# Side-chain swaps in a nanobody directed at a Polaribacter toxin

The target was a RelE/ParE family toxin from a type II toxin-antitoxin system of Polaribacter.

Target sequence: MEVVWTEESKKSLNEIYKTIFEKSPQNALMVFNELILLGDSLKNTTLEYSKDLIINDEAVRVVSKWSYKVIYKKTVNTIFILDLFDSRQDLDKLFVFKKRS

Starting nanobody, numbered sequentially rather than by an antibody scheme: DVQLVESGGGVVQPGGSLRLSCVASGYTSGIVMMGWYRQAPGKEREKVAHILKFGTKNYADSAKGRFTISRDESKNTVYLQMNSLRPEDTAAYYCRARDGDTGRSYWGQGTLVTVSS

Predicted complex (target, then binder):
């Protein structure tokens, strides 16, 4: 089982990093690393993280760490990390995602 | 542990170019950041540039527009392309890698860059 980070997920992680970096470069790197570890851990069937709601018929799932949401899709051999966002800072995005499903 | 070996330093005239290389070996799968730092004689070590696992790059103000950091993931090698070199770029250049699993940083032994006419 392999983990693939989509271009959108990399872009979103970059934006999270940059937002934190303005106040704390050390915290930015720490959060960046923890979200990578969370996403990469999804290849293991024994996950420590809580399961969240399936958003659509494509078997899209969500896991959380702190206020961050990691949106992923599991296929037979691959976990795709589709997007990330901070739920406390983007309530309209969260609302839009729910309308789409 | 991770080992880092820098190369590509040398003497160049103002306006010239150099490309530094840093090859990482050992247990490299946990590396989340690699970067270049420099220390001129009598000065403190300062960040020049870094590149994160997914390609996010940061540059010091002194490097922006002239230096480019890049990575060849298949060779565990990070590059610093330095263009339009100036005498104030003269320094020892050090490679750094950070392991995300342990939080440890590893440093190379440095490569000397001298910019003089």
């Amino acid at each position: 089982m392999e983990v693939v980070w989509t271009e959108e997920s990399k872009k979103s992680l970059n934006e999270i990093y940059k937002t934190i970096f303005e106040k704390s470069p050390q915290n930015a790197l720490m959060v960046f690393n923890e979200l990578i570890l969370l996403g990469d851990s999804l290849k293991n069937t024994t996950l420590e993280y809580s399961k969240d709601l399936i958003i659509n018929d494509e078997a899209v799932r969500v896991v959380s760490k702190w206020s961050y949401k990691v949106i992923y899709k599991k296929t037979v051999n691959t976990i795709f990390i589709l997007d990330l966002f901070d739920s406390r800072q983007d309530l309209d995005k969260l609302f839009v995602f729910k309308k789409r499903s | 542990d991770v080992q880092l070996v820098e190369s590509g330093g040398g003497v160049v005239q103002p306006g010239g170019s150099l490309r530094l290389s840093c090859v990482a070996s050992g247990y490299t799968s946990g590396i989340v950041m690699m970067g270049w730092y420099r220390q001129a004689p009598g000065k403190e070590r300062e960040k020049v540039a870094h590149i994160l696992k997914f390609g996010t790059k940061n540059y010091a103000d002194s490097a922006k527009g002239r230096f480019t950091i890049s990575r060849d993931e298949s060779k565990n090698t990070v590059y610093l392309q330095m263009n339009s070199l100036r005498p104030e770029d003269t320094a020892a250049y050090y490679c750094r890698a950070r392991d995300g699993d342990t939080g440890r940083s590893y440093w190379g032994q440095g490569t000397l860059v001298t910019v003089s006419s």

Every structure and outcome described here came from a model's prediction, and none from experiment.

## 1. Phenylalanine in place of Leu52

The first candidate carried phenylalanine in place of Leu52, a CDR2 residue lying against the target's Tyr17 and Phe32. The model suggested that this left affinity far below that of the starting design, which remained the reference. No reliable binding arrangement emerged, perhaps because the ring was too bulky to fit beside two aromatic neighbours.

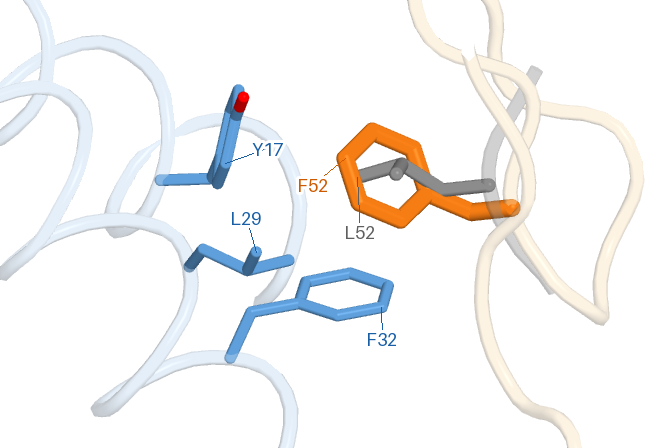
Phenylalanine (orange) in place of Leu52 (gray), with target residues Tyr17, Leu29 and Phe32 (blue). Each close-up shows one of several predicted models, with close polar atoms joined by dashes; the description keeps to bonds found in a majority of the models.

## 2. Leucine in place of Phe54

Leucine replaced Phe54 of CDR2, whose ring contacted Trp5, Lys10, Leu13 and Ile36 of the toxin. This variant was predicted to bind much less strongly and was set aside. Its position on the target was uncertain, suggesting that a smaller aliphatic group could not stand in for the broad ring.

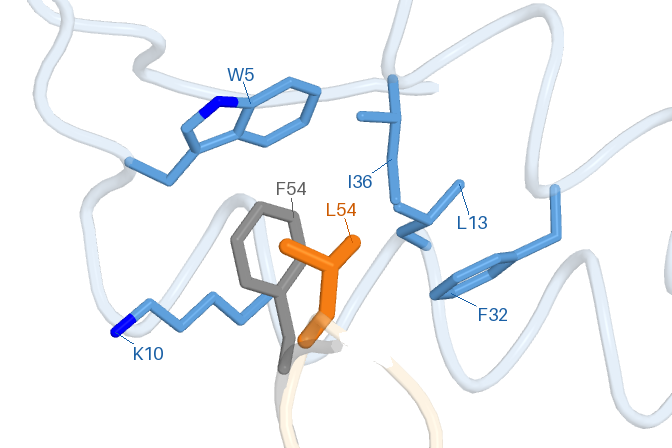
Leucine in place of Phe54, overlaid on the earlier pose, with target Trp5, Lys10, Leu13 and Ile36.

## 3. Isoleucine in place of Val32, methionine in place of Asn58

Isoleucine replaced Val32 of CDR1, which rested against target Asn33, and methionine replaced Asn58 of CDR2, which only grazed target Tyr17 and Phe21. In the prediction, the pair made for a far better binder, and this became the reference. Ile32 reached target Leu29 as well as Asn33, while Met58 settled against both aromatic rings. Added nonpolar contact probably explained the gain, although neither swap was tested alone.

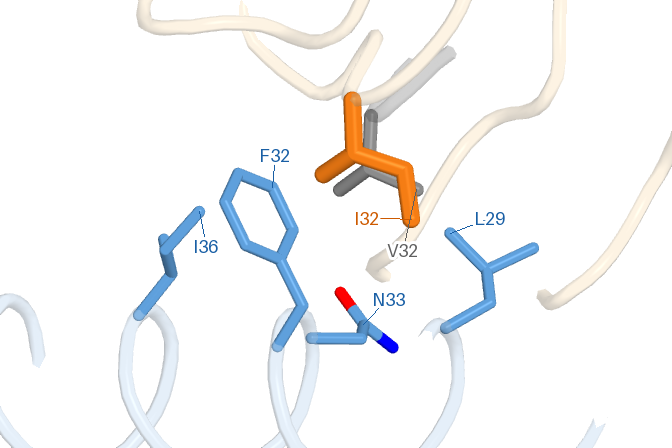
Isoleucine in place of Val32, with target Leu29, Phe32, Asn33 and Ile36.

## 4. Phenylalanine in place of Leu52, alanine in place of Gly100

Phenylalanine again replaced Leu52, beside target Tyr17 and Phe32. Alanine also replaced Gly100 of CDR3, whose backbone formed a hydrogen bond to target Asn33. With both swaps, the complex was expected to be far less stable, and neither was kept. The model could not place the nanobody reliably. The phenylalanine might have sufficed to cause this, so the alanine's effect remained unknown.

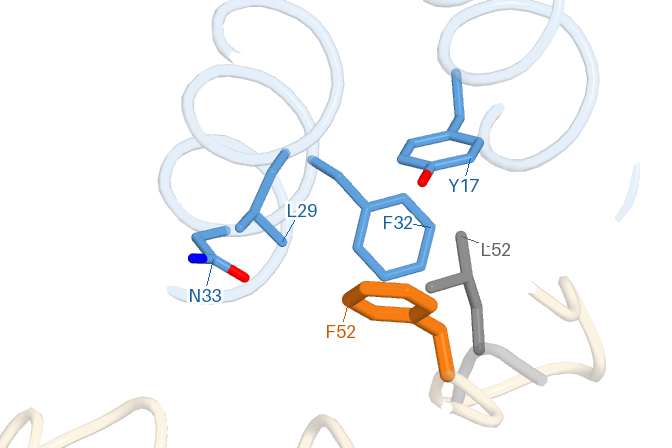
Phenylalanine in place of Leu52, with target Tyr17, Leu29, Phe32 and Asn33.

## 5. Isoleucine in place of Phe54, leucine in place of Gly100

Isoleucine took the place of Phe54 among target Trp5, Lys10, Leu13 and Ile36, and leucine that of Gly100, the backbone partner of target Asn33. Compared with the reference, the pair was predicted to reduce affinity sharply and was dropped. No dependable complex was found. Loss of the ring, crowding at the former glycine, or both could have been responsible.

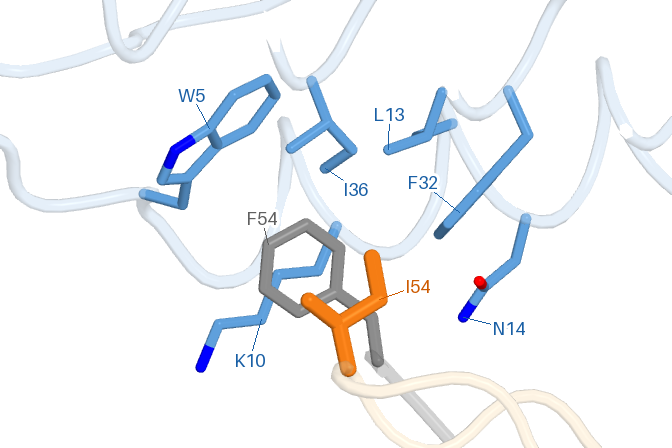
Isoleucine in place of Phe54, with target Trp5, Lys10, Leu13 and Ile36.

## 6. Tryptophan in place of Leu52

This candidate put tryptophan where Leu52 had met the toxin's Tyr17 and Phe32. The computed effect on binding was strongly detrimental, and leucine stayed. The binding geometry was unresolved, consistent with a site too confined for an indole ring.

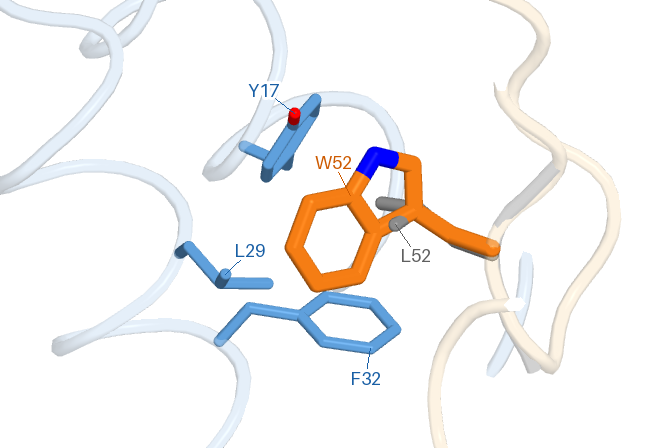
Tryptophan in place of Leu52, overlaid on the earlier pose, with target Tyr17, Leu29 and Phe32.

## 7. Phenylalanine in place of Leu52, revisited

Phenylalanine in place of Leu52, next to target Tyr17 and Phe32, was now tested alone in the nanobody carrying Ile32 and Met58. The model suggested that affinity ended up far lower, so the reference stood. Again no trustworthy arrangement appeared, and the swaps acquired elsewhere had apparently not made a ring tolerable here.

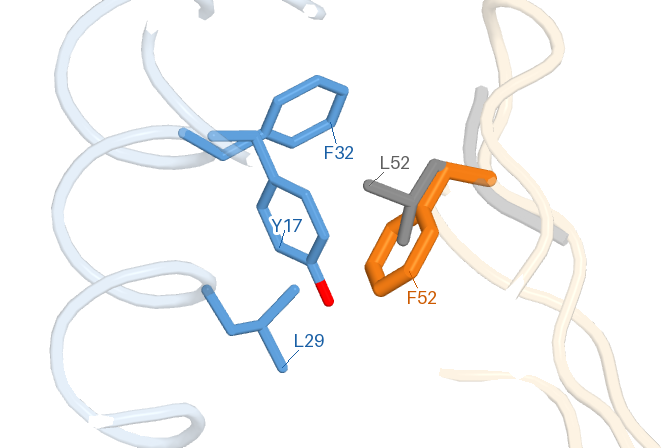
Phenylalanine in place of Leu52, overlaid on the earlier pose, with target Tyr17, Leu29 and Phe32.

## 8. Threonine in place of His50, leucine in place of Asp101

Threonine replaced His50 of CDR2, which was hydrogen bonded to target Tyr17, and leucine replaced Asp101 of CDR3, which brushed target Leu37. By prediction, the variant bound much less strongly, and it was discarded.

Thr50 made no lasting contact, and Leu101 still only skimmed target Leu37. The nanobody's Thr56 and Arg98 gained packing against target Asn14 and Leu29, respectively, without offsetting the loss. The missing histidine hydrogen bond was a plausible cause, but the two swaps could not be separated.

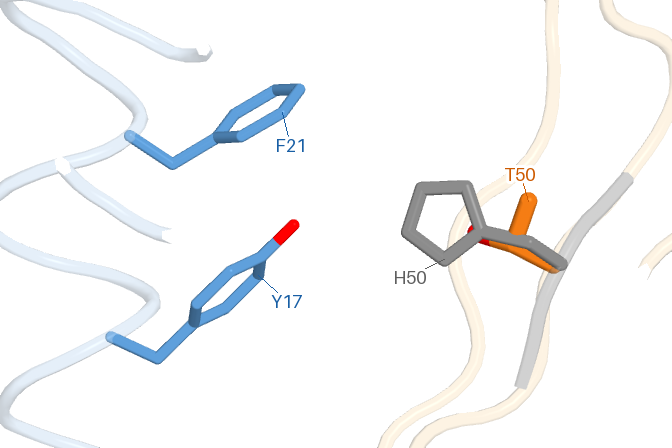
Threonine in place of His50, with target Tyr17 and Phe21.

## 9. Glycine in place of Leu52

Glycine in place of Leu52 removed the side chain that met target Tyr17 and Phe32. As modelled, this made for a far worse binder and was not retained. The nanobody had no well-defined placement. Together with the aromatic swaps, this suggested that the space needed filling, but by something near leucine's size.

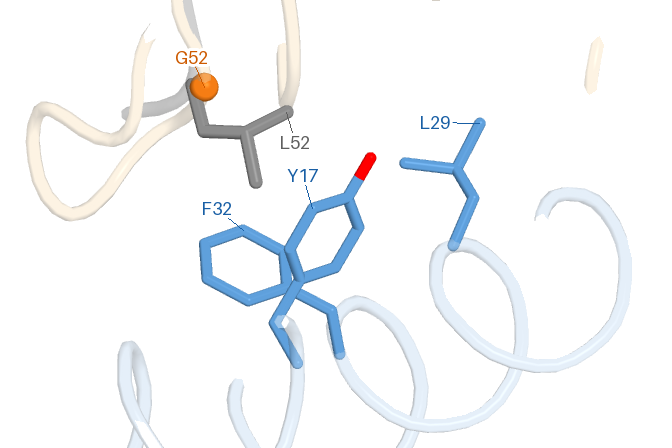
Glycine in place of Leu52, overlaid on the earlier pose, with target Tyr17, Leu29 and Phe32.

## 10. Arginine in place of Ile32

Arginine replaced the nanobody's Ile32, which lay against target Leu29 and Asn33. Once the binder acquired this swap, the complex was expected to be much less stable, so isoleucine remained. No credible binding mode emerged, possibly because a long, charged side chain was hard to bury against this largely nonpolar helix face.

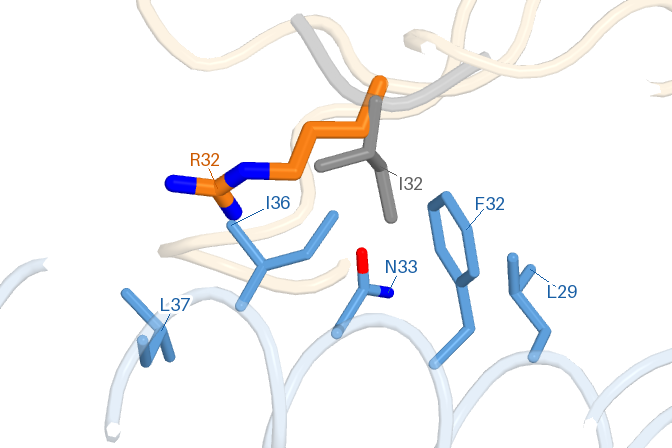
Arginine in place of Ile32, with target Leu29, Phe32, Asn33, Ile36 and Leu37.

## 11. Lysine in place of Leu52

Lysine was introduced where Leu52 touched target Tyr17 and Phe32. Relative to the reference, it was predicted to reduce affinity greatly and was rejected. The nanobody adopted a different pose, in which Lys52 lay against target Glu8, formed salt bridges with Glu8 and Asp83, and hydrogen bonded to Ser12. The charge probably suited the original aromatic site poorly, and attractive new contacts did not mean a better interface overall.

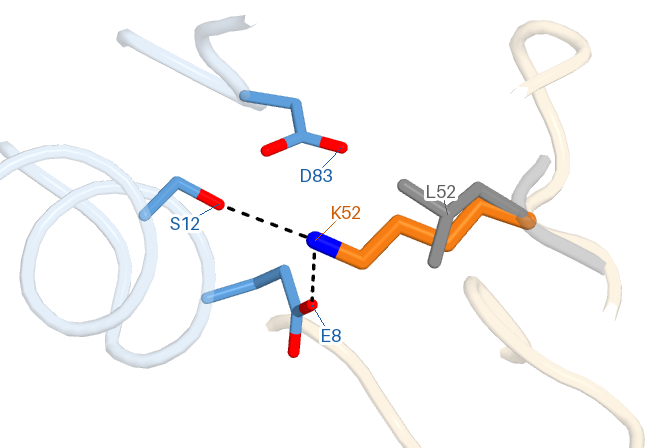
Lysine in place of Leu52, with the earlier binder overlaid on the new pose, beside target Glu8, Ser12 and Asp83.

## 12. Tryptophan in place of Met58

Tryptophan replaced Met58, which contacted the toxin's Tyr17 and Phe21. The predicted effect on binding was roughly neutral, and the reference kept methionine. Trp58 retained the contact with Phe21 but not with Tyr17. This position seemed to have room for bulk without profiting from it.

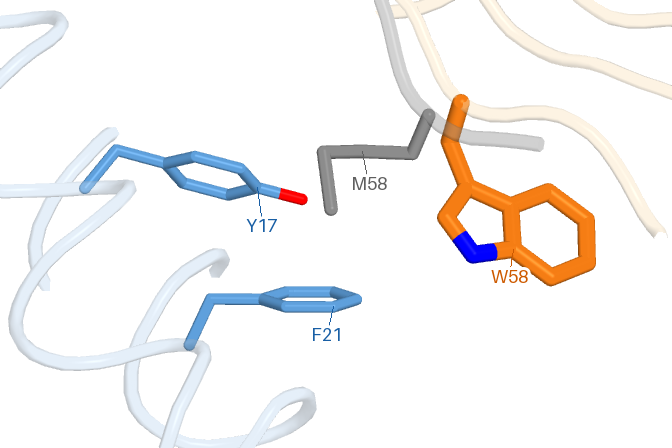
Tryptophan in place of Met58, with target Tyr17 and Phe21.

## 13. Arginine in place of Gly103

Arginine replaced Gly103, a CDR3 residue with no persistent contact to the toxin. The model suggested that this left affinity higher than before, and the candidate became the reference.

Arg103 formed a salt bridge with target Glu34, the likeliest source of the gain. Other contacts shifted too. The nanobody's Ile32 gained target Phe32 and Ile36, and its Met33 reached target Leu29, while its Lys53 and Thr56 lost their packing against target Ile36 and Tyr17, respectively.

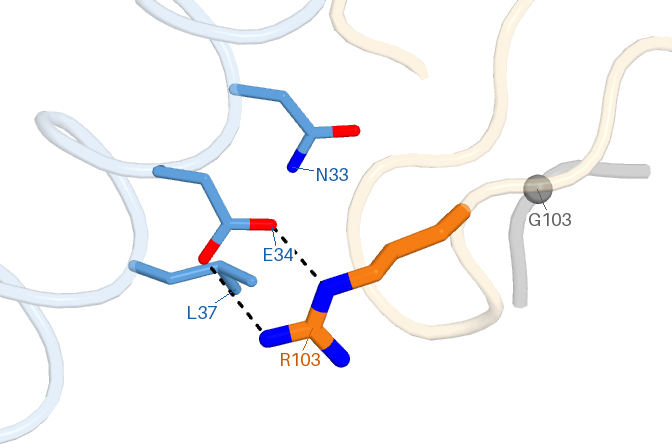
Arginine in place of Gly103, with target Asn33, Glu34 and Leu37.

## 14. Leucine in place of Lys53, isoleucine in place of Lys57

In CDR2, leucine replaced Lys53, which touched target Phe32 and formed a salt bridge with Asp40, and isoleucine replaced Lys57, which had no regular partner on the toxin. The variant was predicted to bind about as strongly, and the reference was unchanged.

Leu53 kept the Phe32 contact without the salt bridge, Ile57 stayed unengaged, and the nanobody's Ile32 lost touch with target Ile36. The bridge thus appeared dispensable, although the contacts did not show why.

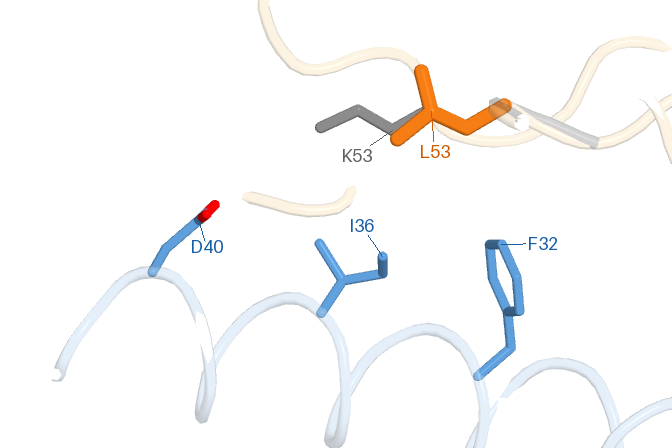
Leucine in place of Lys53, with target Phe32, Ile36 and Asp40.

## 15. Glutamate in place of Phe54

Glutamate replaced Phe54, which now rested against target Trp5, Lys10 and Leu13. The swap made for a far worse predicted binder and was abandoned. The model settled on no convincing complex. Despite the nearby target lysine, a carboxylate was probably a poor substitute for the ring's nonpolar surface.

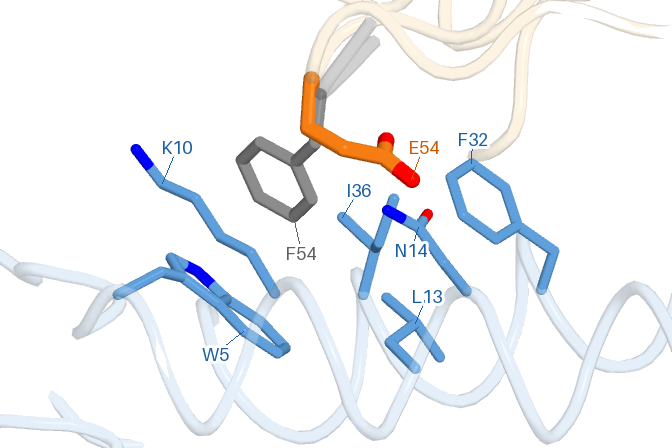
Glutamate in place of Phe54, overlaid on the earlier pose, with target Trp5, Lys10 and Leu13.

## 16. Leucine in place of Phe54, tryptophan in place of Gly100

Leucine replaced Phe54 beside target Trp5, Lys10 and Leu13, while tryptophan replaced Gly100, whose backbone bonded to target Asn33. With these swaps, the complex was expected to be far less stable, and both were dropped. No reliable placement was obtained. This leucine alone had been damaging in the second candidate, so little could be concluded about the tryptophan.

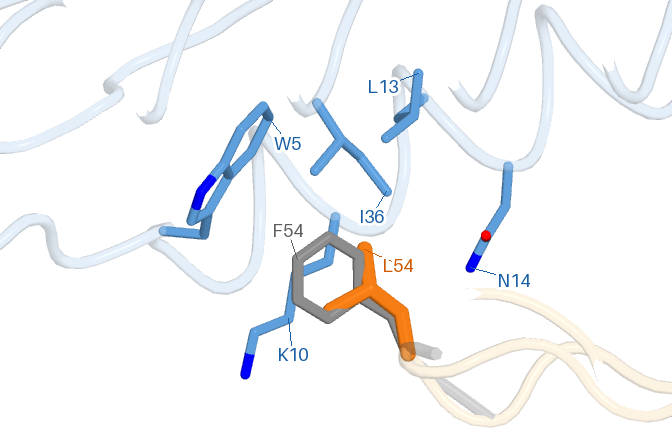
Leucine in place of Phe54, overlaid on the earlier pose, with target Trp5, Lys10, Leu13, Asn14 and Ile36.

## 17. Leucine in place of Ile32, glycine in place of Arg103

Leucine replaced Ile32, which contacted target Phe32, Asn33 and Ile36, and glycine replaced Arg103, the partner of target Glu34. Compared with the reference, the pair was predicted to reduce affinity greatly and was not adopted.

Leu32 touched target Leu29, Phe32 and Asn33, and the Glu34 salt bridge disappeared. The nanobody's Met58 regained target Tyr17, but its Lys53 lost target Phe32 and its Arg98 lost a hydrogen bond to target Asn33. Removing Arg103 probably accounted for part of the decline, while the leucine's share was uncertain.

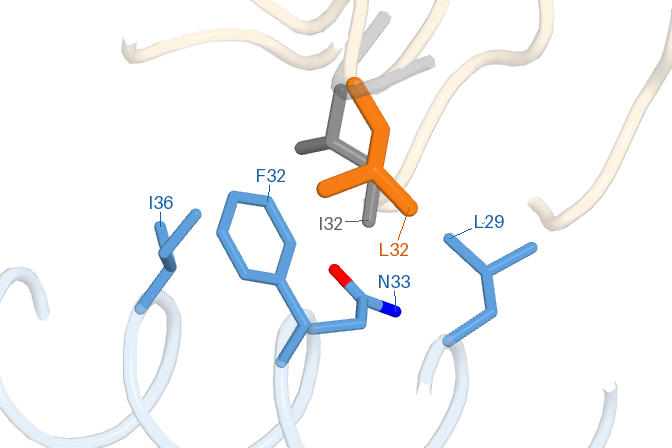
Leucine in place of Ile32, with target Leu29, Phe32, Asn33 and Ile36.

## The final design and what the predictions favored

The best design was candidate 13, with isoleucine in place of Val32, methionine in place of Asn58 and arginine in place of Gly103. It was predicted to bind far better than the starting nanobody, and its interface was modelled with confidence.

Final sequence: DVQLVESGGGVVQPGGSLRLSCVASGYTSGIIMMGWYRQAPGKEREKVAHILKFGTKMYADSAKGRFTISRDESKNTVYLQMNSLRPEDTAAYYCRARDGDTRRSYWGQGTLVTVSS

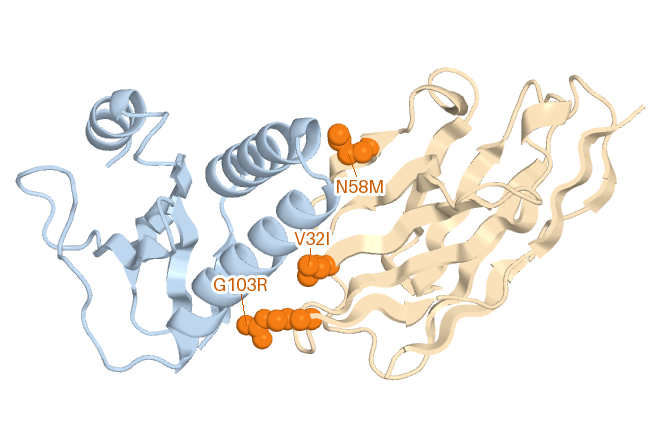
The final complex, with the target pale blue, the nanobody pale orange and its changed side chains Ile32, Met58 and Arg103 as orange spheres.

The predictions favored a closely fitted hydrophobic core in CDR2, with Leu52 against target Tyr17 and Phe32, and the aromatic Phe54 against target Trp5, Lys10 and Leu13. Ile32 and Met58 together extended this surface, the former along target Phe32, Asn33 and Ile36 and the latter onto Phe21.

Around the core, the favored design kept hydrogen bonds from His50 to target Tyr17, from Thr56 to target Asn14, and from Arg98 and the Gly100 backbone to target Asn33. Arginine at position 103, paired with target Glu34, improved predicted binding, whereas the lysines at 53 and 57 could jointly give way to aliphatic residues with little effect.

The predictions argued against aromatic residues, glycine or lysine at nanobody position 52, loss of the ring at 54, and arginine at 32. His50 and Gly100 were replaced only in unfavorable double swaps, so the evidence for keeping them was weaker.